Interviewer: What chemical problem does this site on the SH3 domain-containing protein from Burkholderiaceae pose?

Designer: It mixes exposed strand backbone, which needs hydrogen-bond partners, with aromatic and aliphatic side chains and several positive charges. A binder has to cover the greasy parts without stranding the polar ones. Every structure and binding effect here is a prediction and may be mistaken.

Interviewer: The target sequence is: MKRIGLAMVAVLAVTSSIHTTVSADELRSGVYALRSIPGAQLDYRTLYLVVNNGNVTGFFDNPSTAPAANNPDRDPTCRFLLRSTSVTRNEVDFATQFSGDRGEPISVAASAKGVWSVRVNGDLPNCDVPTISTGDSLTFSAARSWIGFASITSRRARLYSKPEDSAITKAYLVKDDVAAVLVRNGDWVQIDYFASGTDLVRWIKRADLQMD

The starting minibinder, 70 residues long, is: MEIELVESDDEIIIYFYNDDGIPVSIRLYLDDEGDLVVEHEVRGRIRLLYFDLSDEEIEEVFREVREELR

A model of the two together, with the target as the first chain:
Amino acid sequence: MKRIGLAMVAVLAVTSSIHTTVSADELRSGVYALRSIPGAQLDYRTLYLVVNNGNVTGFFDNPSTAPAANNPDRDPTCRFLLRSTSVTRNEVDFATQFSGDRGEPISVAASAKGVWSVRVNGDLPNCDVPTISTGDSLTFSAARSWIGFASITSRRARLYSKPEDSAITKAYLVKDDVAAVLVRNGDWVQIDYFASGTDLVRWIKRADLQMD
Amino acid sequence: MEIELVESDDEIIIYFYNDDGIPVSIRLYLDDEGDLVVEHEVRGRIRLLYFDLSDEEIEEVFREVREELR
């Protein structure tokens, strides 16, 4: 039976591949909840990830729930970028990138189906609100078709409903705002401005942002 | 659908539940430059969006929101 040996090898290779790739492949582009206690409702920390060609990029955000309800000024959240430096079967290592500060490496390792544990090698820079600590858990919340992240570089970056000048809106984003990138089309970029329950998908001029 | 309106001279906060039963707040206020800011909050996540409107347009927005949501 010359085909039996190939079928058994194929079955073993498939099962081995499934076990190996399931652990490595469970990180997907999208939104992840980050919690010190799994299921905690008052922990708003979020990790946004893009998985592309074996690399992972990320954006961490811990928004204030009321960044000064009696103050019209917008408070900054604790935000930083992540870029993978190593991707293995069960673990992704990240370099962190803070504005004006050196970041420390972070590791994300599979601990259960759909759950990852986080380890920080050293201390992350100070933020006004909590960042990431060793022992935090990460769970997948929603899939997205993002291809990267972009930061607004202009003081006012006008939003467009279509990639054409006549589709300009009154709305704008400000310098240092971060959005995910959906499409690049010449001088235009389609962004997803991170939604707290809803996505805001708009077009913006490439000159108003810096990608990656 | 129940809507709660909280207002002052230069701020409006709208509370409601979305179609999934999740609490939402929308806060309208002015930044230091006088531009309208719309703050959308769901489950502790906040998104800010700025609007390049004239003073007259901003006053109209506040008036219309107050009239529609009394």

How do they meet?

Designer: The binder's fifth strand runs along the target, with Tyr50 pairing backbone to backbone with target Tyr172. Binder Glu33, Asp35 and Asp52 form salt bridges with target arginines.

Interviewer: The first round changes the binder's arginine 27 to phenylalanine and aspartate 31 to leucine. What happens?

Designer: Computed binding goes down. In the third strand, Phe27 finds target Pro67, Ala68 and Ala69, where arginine had no steady partner; position 31 still only grazes target Tyr172. But binder Glu33 loses its salt bridges to target Arg155 and Arg156, which may outweigh the new packing.

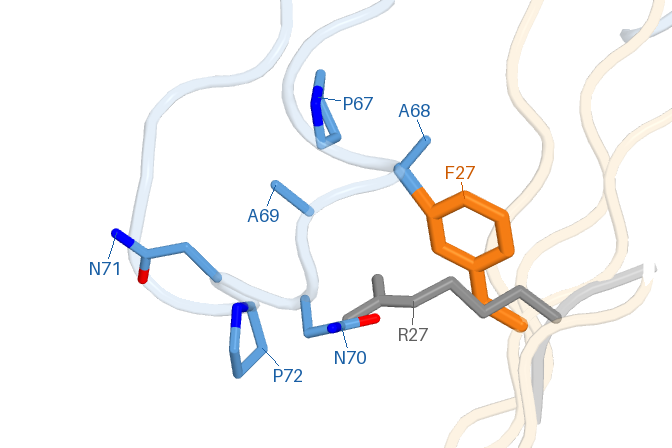
Arginine 27 to phenylalanine near target Pro67, Ala68 and Ala69, with the old side chain gray, the new one orange and target residues blue. These views use one predicted model apiece and draw its polar contacts as dashes; the text goes by what most predictions agree on, which may be fewer bonds.

Interviewer: What about isoleucine 46 to leucine with tyrosine 50 to glutamate?

Designer: Predicted binding is greatly reduced, and no reliable pose emerges. Ile46 only brushed the target, whereas Tyr50 lay against target Tyr172 and Val174. Replacing that ring with a charge is the likelier cause, though the two substitutions aren't separated.

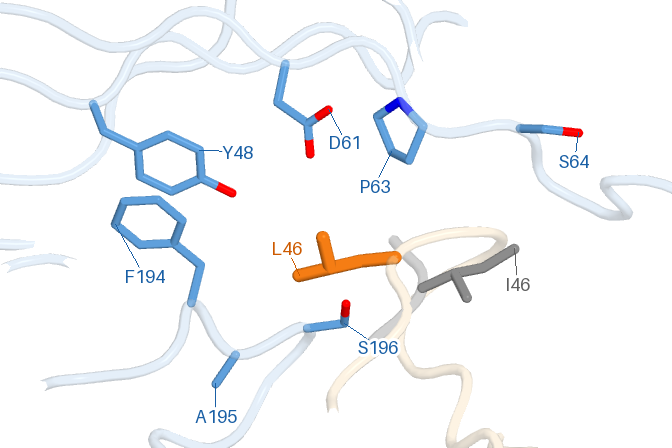
Isoleucine 46 to leucine, overlaid on the earlier pose near target Pro63, Ser64 and Ser196.

Interviewer: And glycine 44 to lysine with arginine 45 to histidine?

Designer: Computed binding goes down sharply, leaving the binder's placement uncertain. Gly44, in a loop, made only glancing contact. Arg45, on the fifth strand, hydrogen-bonded to target Thr46 and rested on target Pro63 and Ser196. A shorter histidine may not reach those partners in this arrangement.

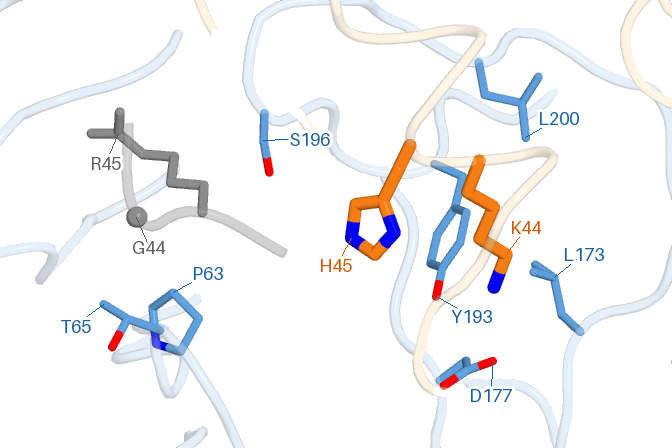
Arginine 45 to histidine and glycine 44 to lysine, overlaid on the earlier pose with target Pro63, Thr65 and Ser196.

Interviewer: Suppose it is glycine 44 to leucine, again with arginine 45 to histidine?

Designer: Again predicted binding is much reduced, with no dependable pose. Both variants give up Arg45 and the flexibility of glycine, so either loss could be responsible.

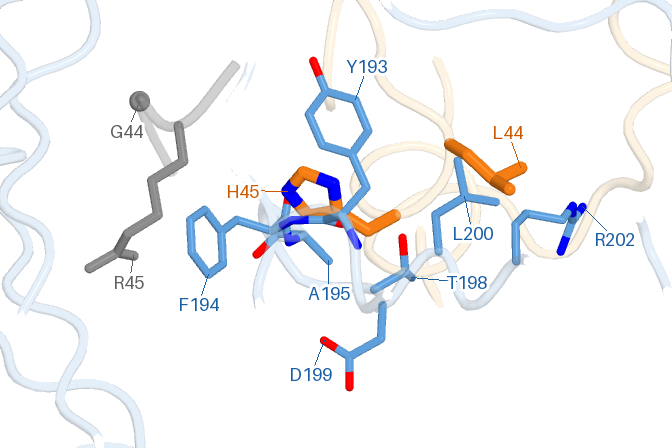
Arginine 45 to histidine and glycine 44 to leucine, overlaid on the earlier pose with target Tyr193, Phe194 and Ala195.

Interviewer: How about valine 42 to lysine and aspartate 52 to alanine?

Designer: Computed binding goes down, and the pose shifts. Lys42, in the fourth strand, loses valine's contact with target Ser196. Ala52 keeps the loop's backbone bond to target Lys170 but cannot form aspartate's salt bridges to target Arg156 and Arg158. The starting design stays ahead.

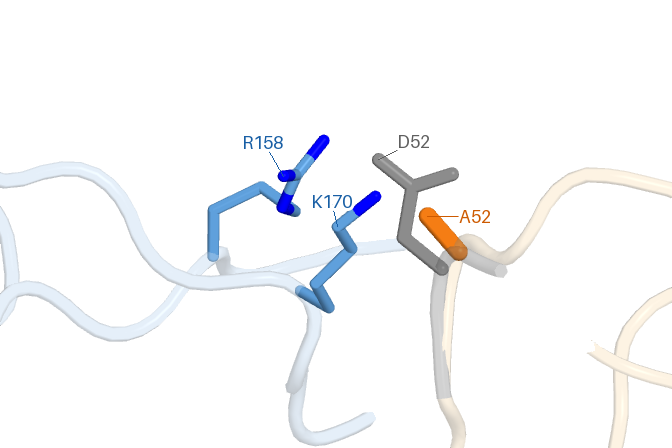
Aspartate 52 to alanine near target Arg158 and Lys170, with the old binder overlaid on the new pose.

Interviewer: Next come arginine 47 to glutamine and leucine 48 to arginine.

Designer: Predicted binding is improved, making this the best design so far. Arg47 hydrogen-bonded to the backbone of target Thr198; in a shifted pose, Gln47 bonds to the backbones of both target Thr198 and Tyr193. An amide can donate and accept hydrogen bonds, which plausibly suits exposed backbone. Arg48 keeps leucine's backbone bond to target Tyr193, despite nearing the like charge of target Arg74, and binder His40 gains a bond to target Ser196. Both substitutions carry forward and share the credit.

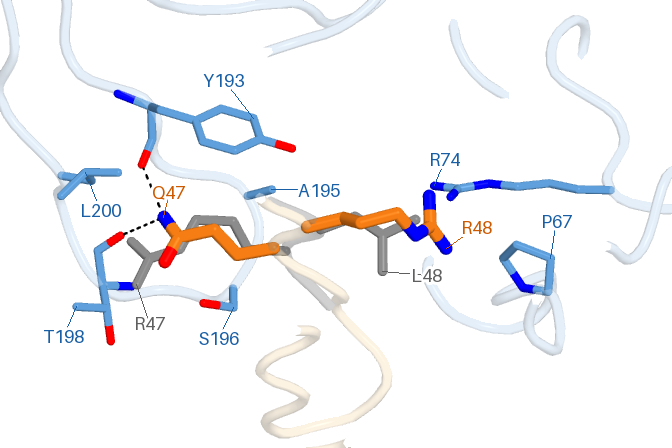
Arginine 47 to glutamine and leucine 48 to arginine, with target Arg74, Tyr193 and Thr198.

Interviewer: From there, isoleucine 46 to leucine and arginine 48 to tyrosine?

Designer: That sends computed binding down. Position 46 remains peripheral, and Tyr48 keeps the backbone bond while removing the like-charge pairing. However, the binder moves and its His40 loses target Ser196. Relieving an apparent repulsion doesn't guarantee a gain.

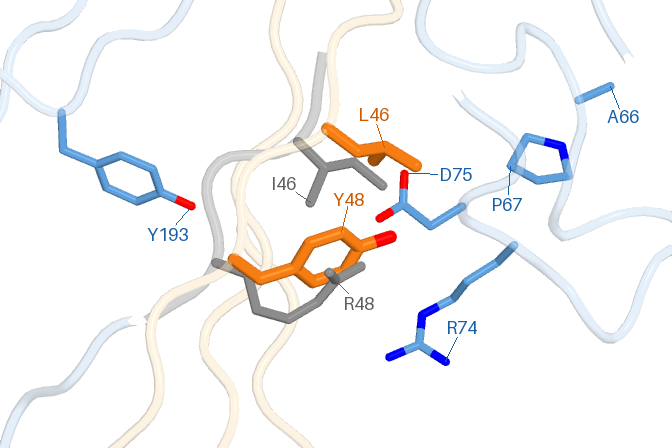
Arginine 48 to tyrosine and isoleucine 46 to leucine, near target Pro67, Arg74 and Tyr193.

Interviewer: What do arginine 43 to phenylalanine and leucine 49 to tyrosine do?

Designer: Predicted binding is reduced by a wide margin. Both keep their predecessors' partners: target Tyr44 for loop position 43, target Tyr193 and Leu200 for strand position 49. The pose shifts and binder His40 loses its bond, but the contacts don't explain so large a drop.

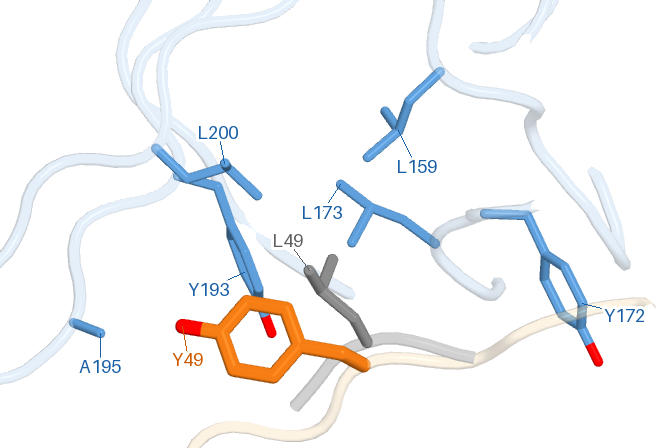
Leucine 49 to tyrosine, with target Tyr193 and Leu200.

Interviewer: And glycine 44 to lysine with arginine 45 to histidine, now on the design carrying Gln47 and Arg48?

Designer: Here computed binding goes up, giving a new best design so far. Lys44 lies against target Tyr44 and Pro63, where glycine hardly made contact. His45 keeps arginine's hydrogen bonds to target Thr46 and the target Tyr44 backbone, and trades target Tyr48 for Asp61. Binder Ile26 also gains target Val9, although binder His40 loses its bond. This same pair fared badly earlier, so its value depends on positions 47 and 48, perhaps through the pose they set.

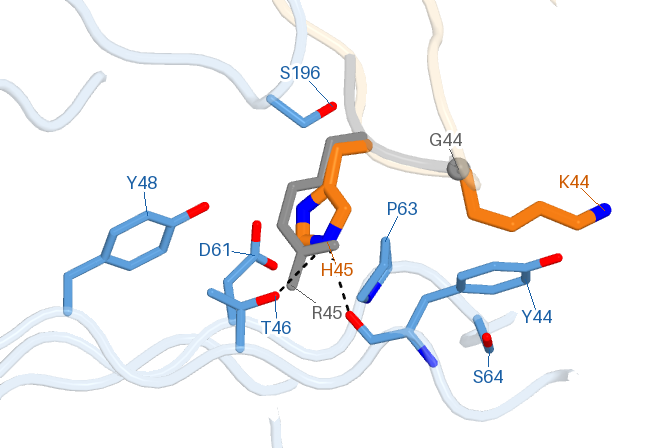
Arginine 45 to histidine and glycine 44 to lysine near target Tyr44, Thr46, Asp61 and Pro63, with the old binder overlaid on the new pose.

Interviewer: Keeping those, what about arginine 43 to methionine and glutamine 47 to arginine?

Designer: Computed binding goes down steeply, without a credible pose. Arg43 rested on target Tyr44, while Gln47 bonded to the target Tyr193 backbone and nestled against target Phe194 and Ala195. The starting design accommodated Arg47, so either this arrangement no longer does or Met43 is costly.

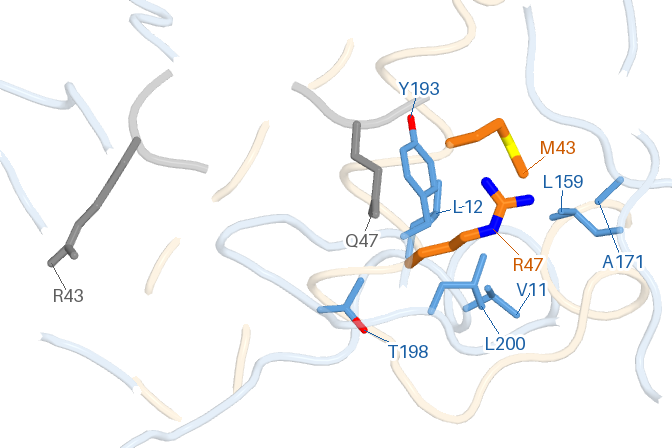
Glutamine 47 to arginine and arginine 43 to methionine, overlaid on the earlier pose with target Tyr193, Thr198 and Leu200.

Interviewer: Then histidine 40 to tryptophan and glutamine 47 to tryptophan?

Designer: Predicted binding is heavily reduced, and the placement is unreliable. His40, in the fourth strand, had been touching target Leu12. Two bulky rings may crowd the interface, and Gln47's amide is gone.

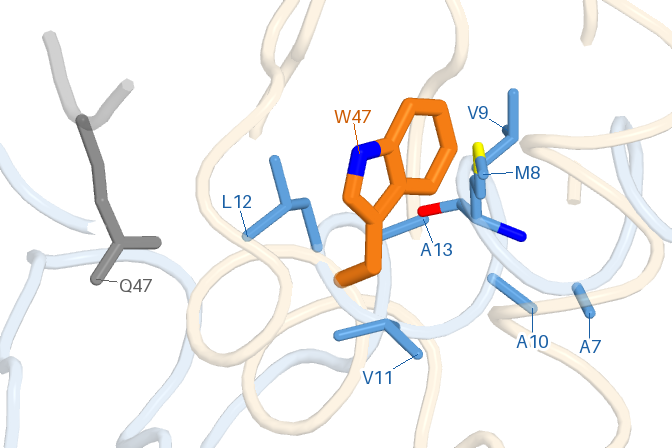
Glutamine 47 to tryptophan, overlaid on the earlier pose with target Met8, Val9 and Leu12.

Interviewer: How do leucine 36 to arginine and leucine 69 to glycine fare?

Designer: There is a large reduction in predicted binding, with no settled pose. Both leucines met the target's N-terminal helix: Leu36, from the fourth strand, at target Met8, and Leu69, from the binder's helix, at target Leu6. A charge and a missing side chain probably spoil that hydrophobic contact, and might disturb the binder's fold.

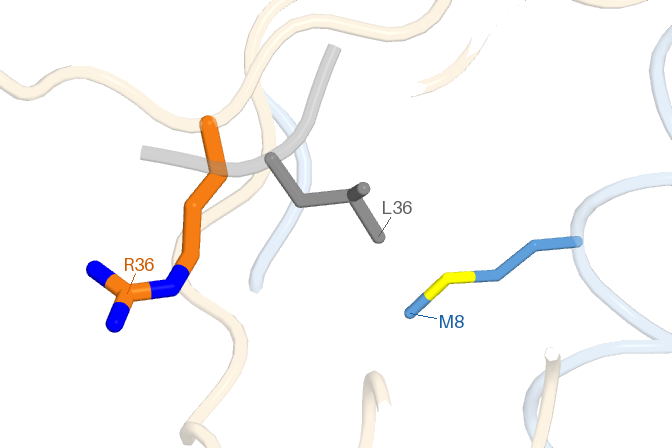
Leucine 36 to arginine, overlaid on the earlier pose beside target Met8.

Interviewer: And arginine 27 to glutamine with aspartate 31 to threonine?

Designer: Predicted binding is essentially unchanged, so neither is kept. Position 27 has no steady partner either way, and Thr31 gives up only a faint touch on target Tyr172. The pose shifts and sheds contacts with target Val9 and Leu12, apparently at little cost.

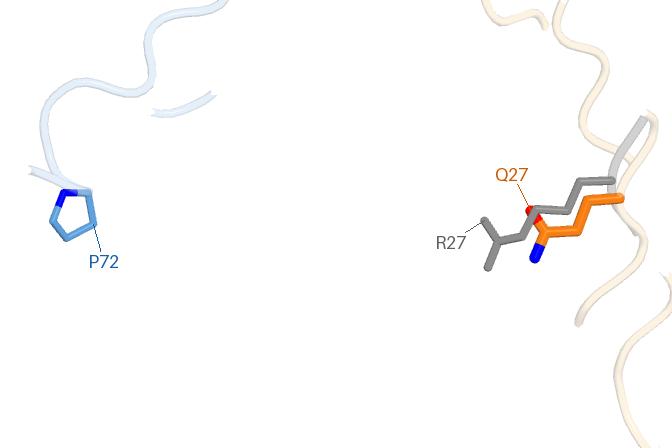
Arginine 27 to glutamine, with target Pro72.

Interviewer: What follows from histidine 40 to threonine and aspartate 52 to glutamate?

Designer: Computed binding stays about level, and the best design so far stands. The longer Glu52 bridges to target Arg156 as well as Arg158, but Thr40 leaves target Leu12 and binder Ile26 loses target Val9. The gain and losses may cancel.

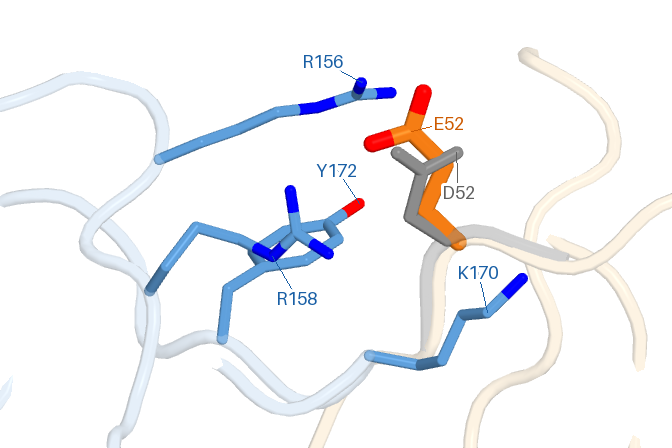
Aspartate 52 to glutamate, with target Arg156, Arg158 and Lys170.

Interviewer: What about leucine 49 to arginine and glutamate 68 to valine?

Designer: Computed binding goes far down, and no trustworthy pose remains. Leu49 sat against target Leu12 and Leu200, presumably a poor place for a charge. Valine also cannot make the salt bridge from Glu68, on the binder's helix, to target Arg3.

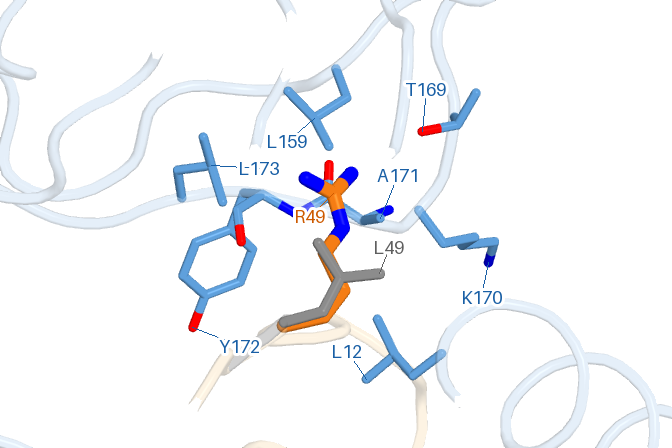
Leucine 49 to arginine, overlaid on the earlier pose with target Leu12, Ala171 and Leu173.

Interviewer: And arginine 43 to tryptophan with glutamine 47 to tyrosine?

Designer: Predicted binding is strongly reduced, again with uncertain placement. Every replacement of Gln47 has gone this way, suggesting its compact amide suits the target Tyr193 backbone, but each came with a second substitution.

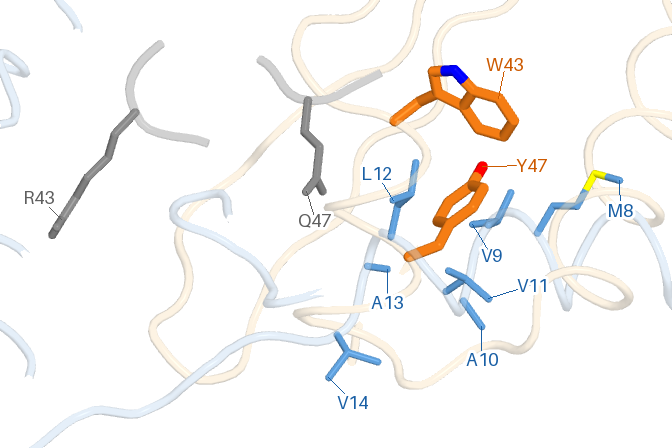
Glutamine 47 to tyrosine and arginine 43 to tryptophan, overlaid on the earlier pose with target Val9, Leu12 and Ala13.

Interviewer: How about aspartate 35 to arginine and glutamate 57 to proline?

Designer: Computed binding goes down a long way. Arg35, in the fourth strand, still touches target Tyr172 but loses aspartate's hydrogen bond to it and the salt bridge to target Arg156. Pro57 loses the bridge to target Lys170 and may distort the binder's helix. As the pose shifts, binder Glu33 also lets go of target Arg156. New contacts at binder positions 45 and 47 don't compensate.

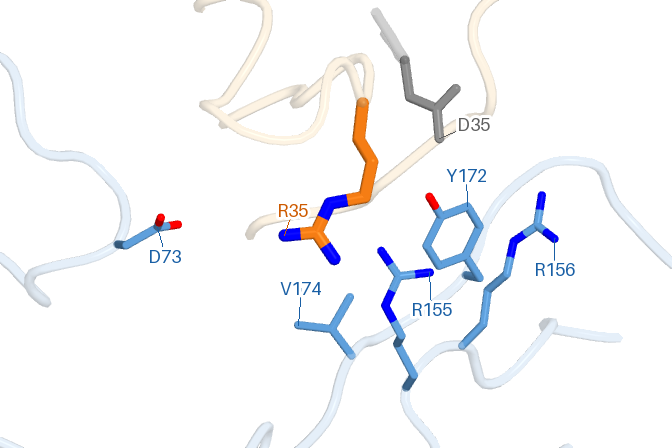
Aspartate 35 to arginine, with target Arg155, Arg156 and Tyr172.

Interviewer: Which design comes out best overall?

Designer: The one carrying Lys44, His45, Gln47 and Arg48. Its predicted binding is greatly improved over the start, and its modelled interface is confident. Its sequence is: MEIELVESDDEIIIYFYNDDGIPVSIRLYLDDEGDLVVEHEVRKHIQRLYFDLSDEEIEEVFREVREELR

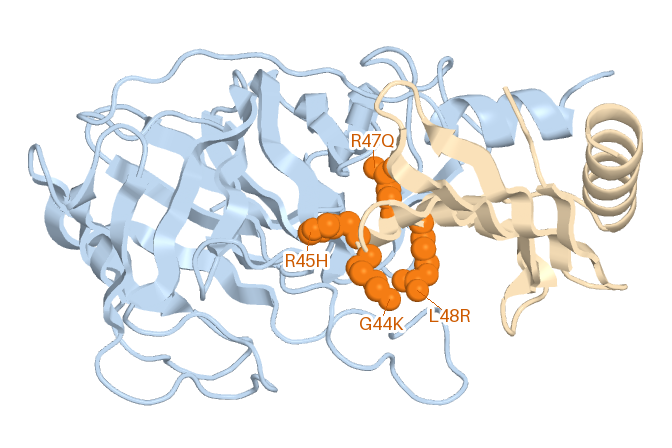
The whole final complex, with the target pale blue, the binder pale orange and side chains that differ from the start as orange spheres.

Interviewer: So what does this target want from a binder?

Designer: The predictions favor a strand anchored by backbone bonds from binder positions 48, 50 and 52 to target Tyr193, Tyr172 and Lys170, with an aromatic ring at 50 and a compact amide at 47. Given Gln47 and Arg48, they favor Lys44 and His45 around target Tyr44, Asp61 and Pro63.

They also favor acids at binder positions 33, 35, 52, 57 and 68, facing the target's arginines and lysine, and leucines at 36, 49 and 69 against its N-terminal helix. Since substitutions came in pairs, individual preferences are inferences. The things to avoid appear to be removing those acids, putting charges into the hydrophobic contacts, and placing bulky rings at 43, 47 or 49.